Mutating a minibinder against bacterial peptide deformylase

Target, peptide deformylase: MKKLRIRYLGDPILRKKARRVERITSSTLQTIEGMWTAMYESKGIGLAAPQVGLSQRVILVDTREPGEKTALINPEIVWVGDELASLSEGCLSIPGVEGEVVRPTHIKVKGLTVEGKQVQLHASGLFARVFQHEIDHLEGVLFIDRVSPEELERLRPALEKFEACMPA

Starting binder: MREIRLELSPEAARELHRKLRRFLRERRGERFEAYRSVVFIFRPKSEDRVIMRIELPDEVYEEILEIVEEFLESQ

Predicted complex (target, then binder):
Amino acid sequence: MKKLRIRYLGDPILRKKARRVERITSSTLQTIEGMWTAMYESKGIGLAAPQVGLSQRVILVDTREPGEKTALINPEIVWVGDELASLSEGCLSIPGVEGEVVRPTHIKVKGLTVEGKQVQLHASGLFARVFQHEIDHLEGVLFIDRVSPEELERLRPALEKFEACMPA
Amino acid sequence: MREIRLELSPEAARELHRKLRRFLRERRGERFEAYRSVVFIFRPKSEDRVIMRIELPDEVYEEILEIVEEFLESQ
């Protein structure tokens, strides 16, 4: 199986809107398998295809809790709850940087499984957090785009090591 | 896990959150993992009221509660 490598902040692919997967092919499944390997080797709890150089709407989530491991193709958040939480987020594509991000604690997300079955999941807590983080990648959005202005200024020295791709 | 529950204006909730996050980031030592386990949850109640919940381990409860109480007195 071909090894996929993690792309880091500064790589233009992280800022592109990923393309829909029109058909689930053997190539799609090989991509997902490689993504799982890359995620686990990097000790991640989520991964989006752009992070491995592929402009496809595919995400992985595995919080390591029972029932919180899934791969979704063409995922879409269809509902968010009113409750918000502030949690520290990091990203495999921005190593060594963590920042506080406020996001909904409950979501409903739909998408296709690797078998092509349409599913809708109700996620909460860390599971919901990781889905939102990974779906952002499909829109070219990074968690550093969602931190408060004060938080961004705190992070700025570390982020300058990755280039001037930083949000204004 | 313990909980501190507050009803505040959006502005006060943001300020308390900022104050507590600064405090938690400055902490080191054997309780470091406990400080990192603190979670802030916000639920809008109305246009000018927010329910703020702080979920935290027992070992940091009293410290955090003291800061919250001082903040509330300054409001």

Every structure described here, and every gain, loss or lack of change in binding, was estimated by computation rather than measured.

1. The P44->S variant was predicted to underperform the starting design, which remained the incumbent. The mutation replaced a rigid proline in the binder's second strand with a small, more flexible polar residue. Neither design could be placed on the target with confidence, so no contact could explain the decline.

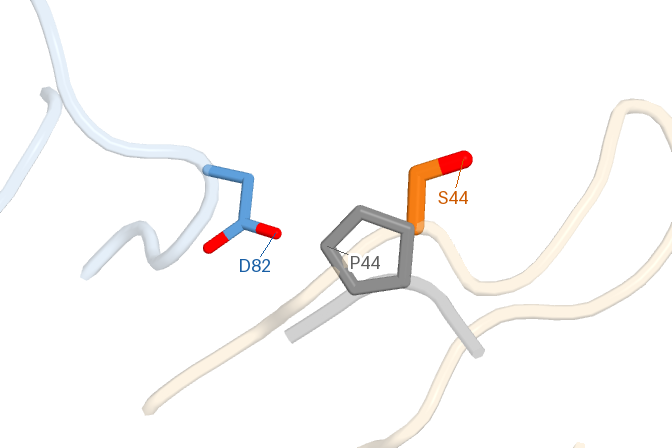
P44->S near target D82, with the old side chain in gray, the new one in orange and the target's residues in blue. Each close-up shows one of several predicted models, with close polar atoms joined by dashes; the text goes by what most predictions agree on, which may be fewer bonds.

2. Adding R18->K to the binder made little difference to expected binding, and the mutation was not kept. Lysine preserved the positive charge at this position in the first helix. With no reliable binding arrangement before or after, the tie said little about which side chain suited the site.

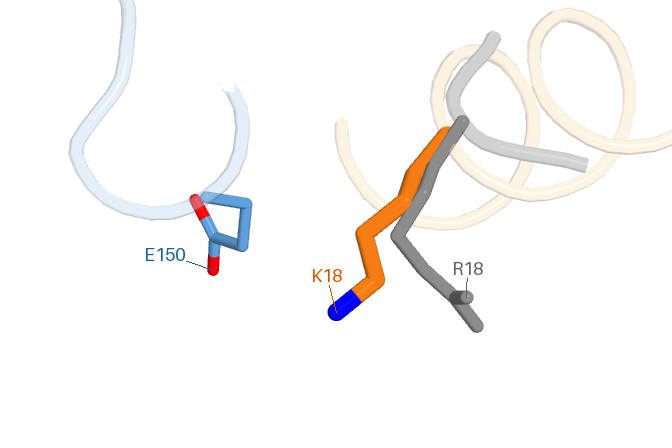
R18->K beside target E150.

3. For V39->Y, the computed consequence was worse binding. A compact, branched side chain in the binder's second strand became a large aromatic one. The placement on the target stayed uncertain, leaving the cause unknown, and the starting design was still the incumbent.

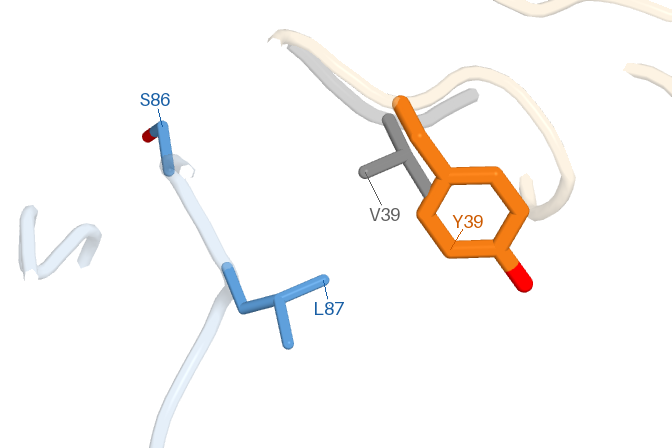
V39->Y with target S86 and L87.

4. The R21->L variant far outperformed the incumbent in predicted binding and took its place. The binder now had a well-defined position, with L21 in its first helix resting against target E100. Arginine might seem the natural partner for a glutamate, but glutamate also has a short hydrocarbon stretch that a nonpolar neighbor can cover. Leucine may have fitted that surface better, without the cost of burying a long, charged side chain.

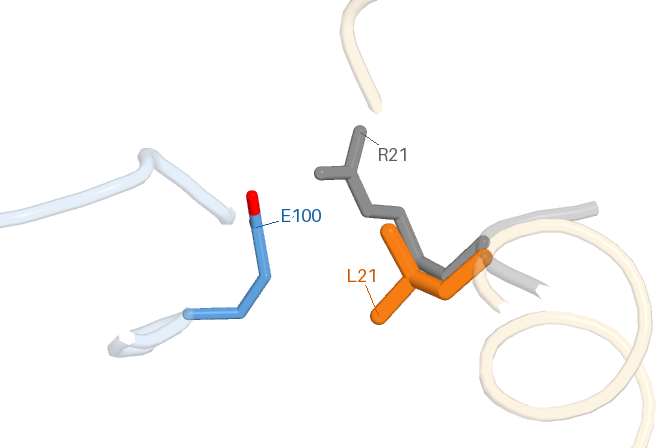
R21->L next to target E100.

5. Adding R43->H, P44->T and R53->Y together was expected to make binding much weaker. In the incumbent's second strand, R43 grazed target D82 and P44 lay against it, while R53 in the third strand formed a salt bridge with target E83. The variant had no dependable placement and was discarded. Removing positive charge beside this acidic loop was a plausible cause, although the loss of the proline could also have contributed.

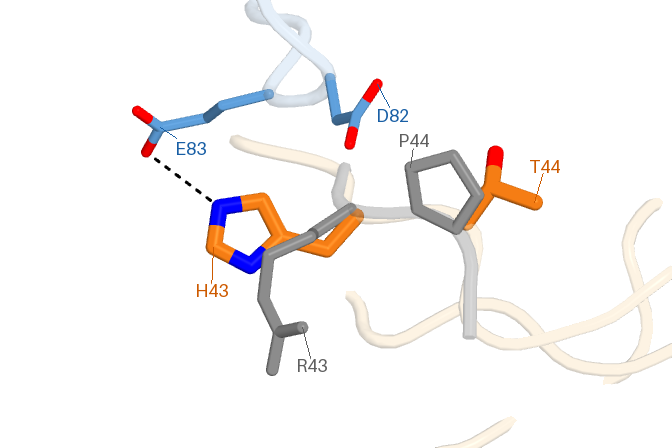
R43->H and P44->T with target D82 and E83.

6. With I41->Y, modelled binding improved, and the variant became the incumbent. Isoleucine at this position in the binder's second strand had leaned on target E83. Tyrosine kept that contact and extended to target A85 and T105. Its broad ring probably covered a patch of surface that the shorter side chain had left open.

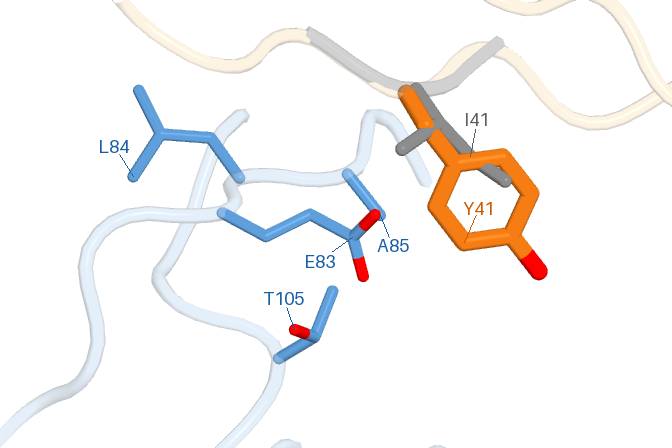
I41->Y among target E83, L84, A85 and T105.

7. The Y41->N variant fell far short of the incumbent in predicted binding, so tyrosine stayed. Where Y41 had spread across target E83, A85 and T105, the asparagine variant could no longer be positioned reliably at all. Taken with the isoleucine result, this suggested that the site rewarded size and nonpolar surface, and that a small polar group was no substitute.

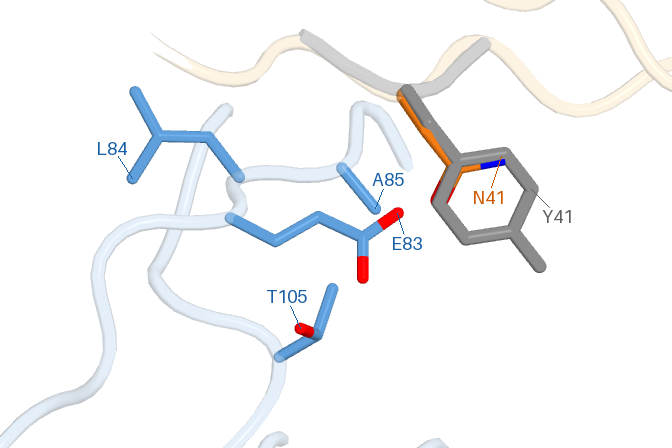
Y41->N among target E83, L84, A85 and T105.

8. Adding E47->P was expected to tighten binding, and the mutation was carried forward. This binder loop position had no lasting contact with the target as either residue, so the contacts did not explain the gain. Proline may have stiffened the loop, or losing a negative charge may have helped near an acidic target surface.

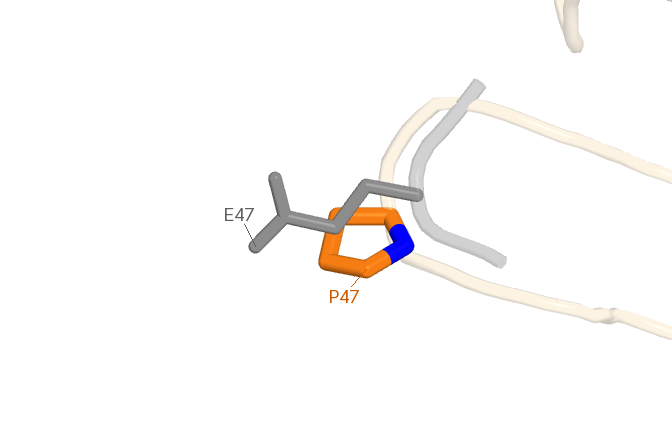
E47->P, with no target residue near enough to be drawn.

9. For the combination R25->K, F42->Y and R43->Q, computed binding worsened sharply, and the incumbent stood. Binder R25, in the first helix, had formed a salt bridge with target E151 and lain against target R154 despite their like charges. In the second strand, F42 had made a backbone hydrogen bond with target L84, and R43 had formed salt bridges with target D82 and E83. The variant lacked a trustworthy placement. Glutamine could not supply the charge of R43, but even the conservative mutations might have mattered, since lysine lacks arginine's flat end group and tyrosine adds a hydroxyl that needs room and a partner.

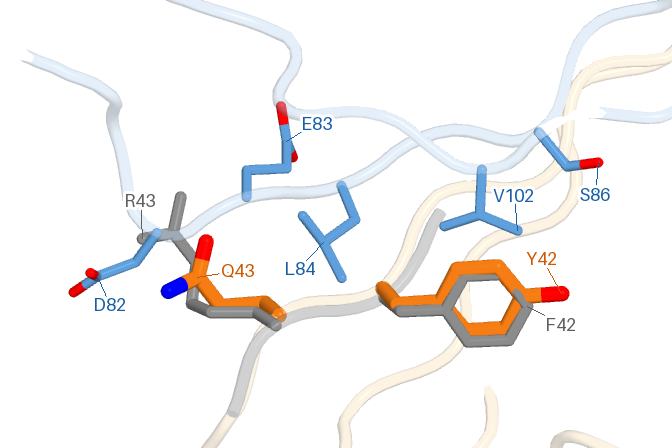
F42->Y and R43->Q with target D82, E83, L84, S86 and V102.

10. The variant carrying L21->A, F40->M and F42->M was predicted to underperform the incumbent by a wide margin and was dropped. Alanine lost the contact that binder L21 had made with target E100. The methionines kept the backbone hydrogen bonds, from binder position 40 to target S86 and from 42 to target L84, and binder H17 and R43 gained packing against target S86 and E83, respectively. Pairing with the target's strand was therefore not enough. The lost leucine contact was one likely cost, but its effect could not be separated from that of replacing the aromatic rings.

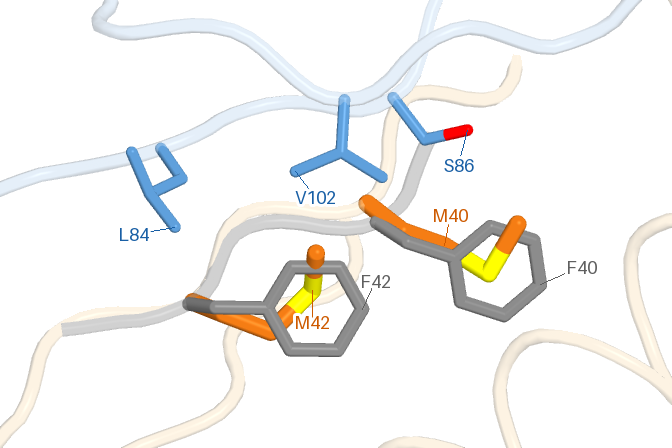
F42->M and F40->M along target L84, S86 and V102.

11. Adding H17->E was expected to weaken binding, so histidine was retained. Both side chains hydrogen-bonded from the binder's first helix to target S86, but glutamate also brought a negative charge close to target E100. That repulsion probably outweighed the packing that binder F40 gained against target S86.

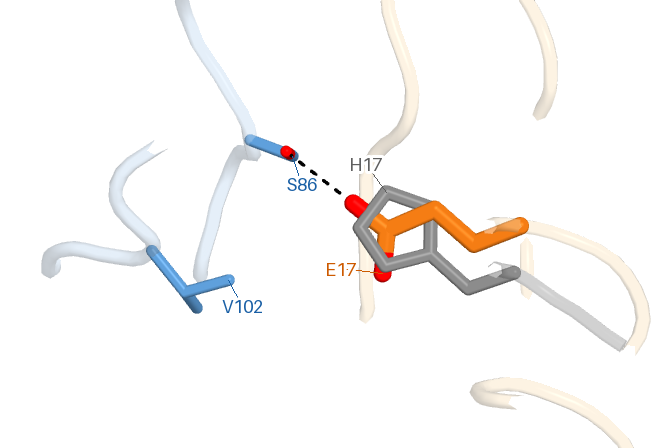
H17->E with target S86 and V102.

12. With F42->K alone, modelled binding became much worse, and the incumbent was unchanged. Binder F42 had been joined to target L84 by a backbone hydrogen bond, whereas the lysine variant had no convincing position on the target. Lysine has the same backbone groups, so the side chain evidently mattered. A charged, flexible residue probably suited the nonpolar surroundings of target L84 and V102 poorly, or unsettled the binder's own strand.

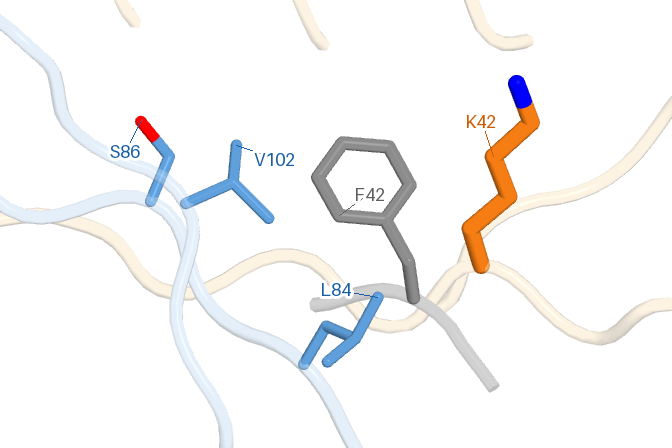
F42->K facing target L84, S86 and V102.

13. The variant combining K19->R, R27->N and F32->P outperformed the incumbent in predicted binding and replaced it. Positions 19 and 27 lay in the binder's first helix and 32 in its second, and none touched the target consistently before or after. An effect on the binder's own shape was possible, but the contacts offered no explanation, and no single mutation could be credited.

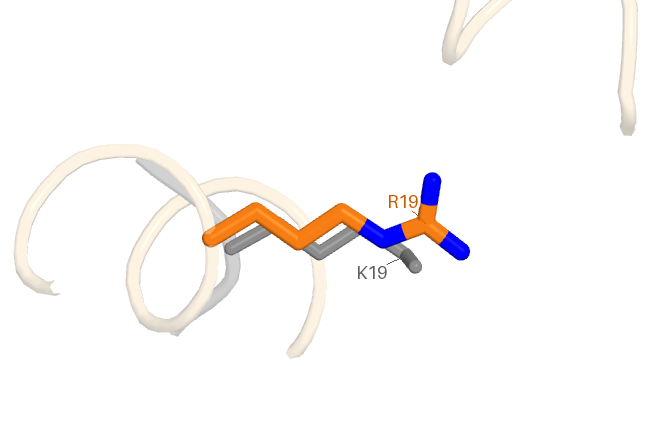
K19->R, with no target residue within drawing range.

14. Adding R18->F, F40->I and R53->I was expected to leave binding far weaker, and the variant was set aside. Binder R18 had packed against target E150 and formed a salt bridge with it, F40 had hydrogen-bonded through its backbone to target S86, and R53 had paired with target E83. No reliable placement survived. Nonpolar residues could not replace the salt bridges, which offered a likely reason, though the change at position 40 may have shared the blame.

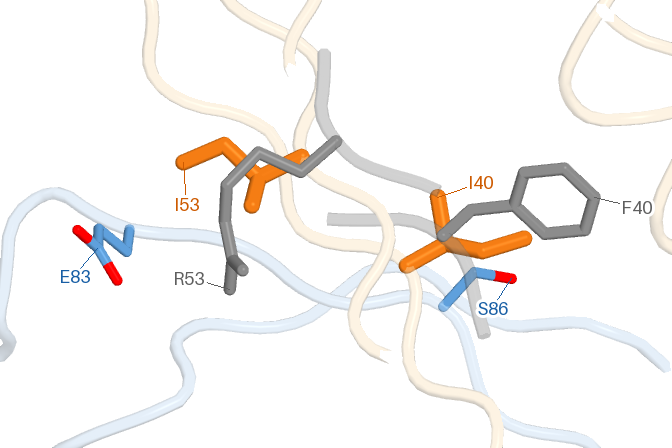
F40->I and R53->I with target E83 and S86.

15. For R25->L, F42->S and P44->N together, computed binding worsened greatly, and the incumbent held. Binder R25 had bridged to target E151 and rested on target R154. Binder F42 had packed against target V102 as well as bonding to the backbone of target L84, and P44 had just brushed target D82. The variant's position on the target was unresolved. Losing both a salt bridge and an aromatic contact plausibly hurt, but the individual effects were not isolated.

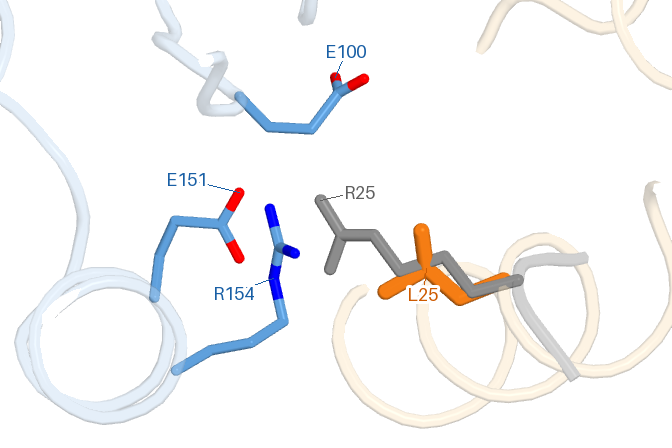
R25->L, with the variant laid onto the earlier design's pose, near target E100, E151 and R154.

The best design overall was variant 13, which carried K19->R, R21->L, R27->N, F32->P, I41->Y and E47->P. It was predicted to bind far better than the starting design, with a confidently modelled interface.

Final binder: MREIRLELSPEAARELHRRLLRFLRENRGERPEAYRSVVFYFRPKSPDRVIMRIELPDEVYEEILEIVEEFLESQ

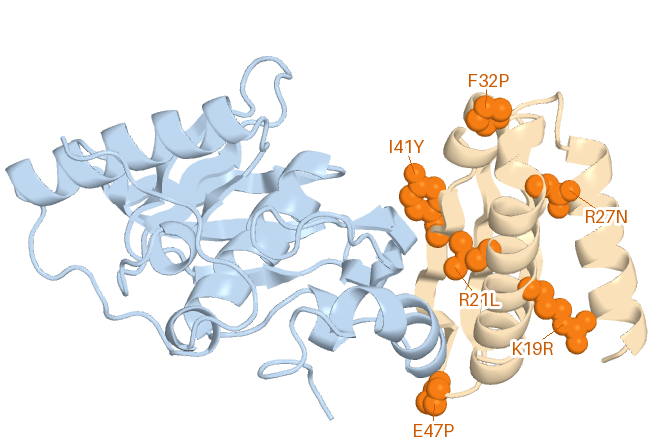
The whole final complex, with the target in pale blue, the binder in pale orange and the side chains that differ from the start as orange spheres.

Against this target, the predictions favored a binder strand paired backbone to backbone with target L84 and S86, through binder F42 and F40. They also favored substantial nonpolar surface in particular places: leucine at binder position 21 against target E100, tyrosine at 41 across target E83, A85 and T105, and phenylalanine at 42 against target V102. Each of these had support from a single-mutation variant.

Around that center, the favored design met the target's acidic residues with arginines: binder R18 with target E150, R25 with E151, R43 with D82 and E83, and R53 with E83. The case for each was less direct, because at a defined interface they were only changed alongside other residues. Binder H17 supplied a hydrogen bond to target S86 without bringing a negative charge near target E100.

The predictions argued against an acidic residue at binder position 17, a small polar one at 41, lysine at 42 and combinations that removed the interface arginines. They also argued against adding positive charge wherever the target was acidic, since the large predicted gain came from replacing arginine with leucine beside target E100.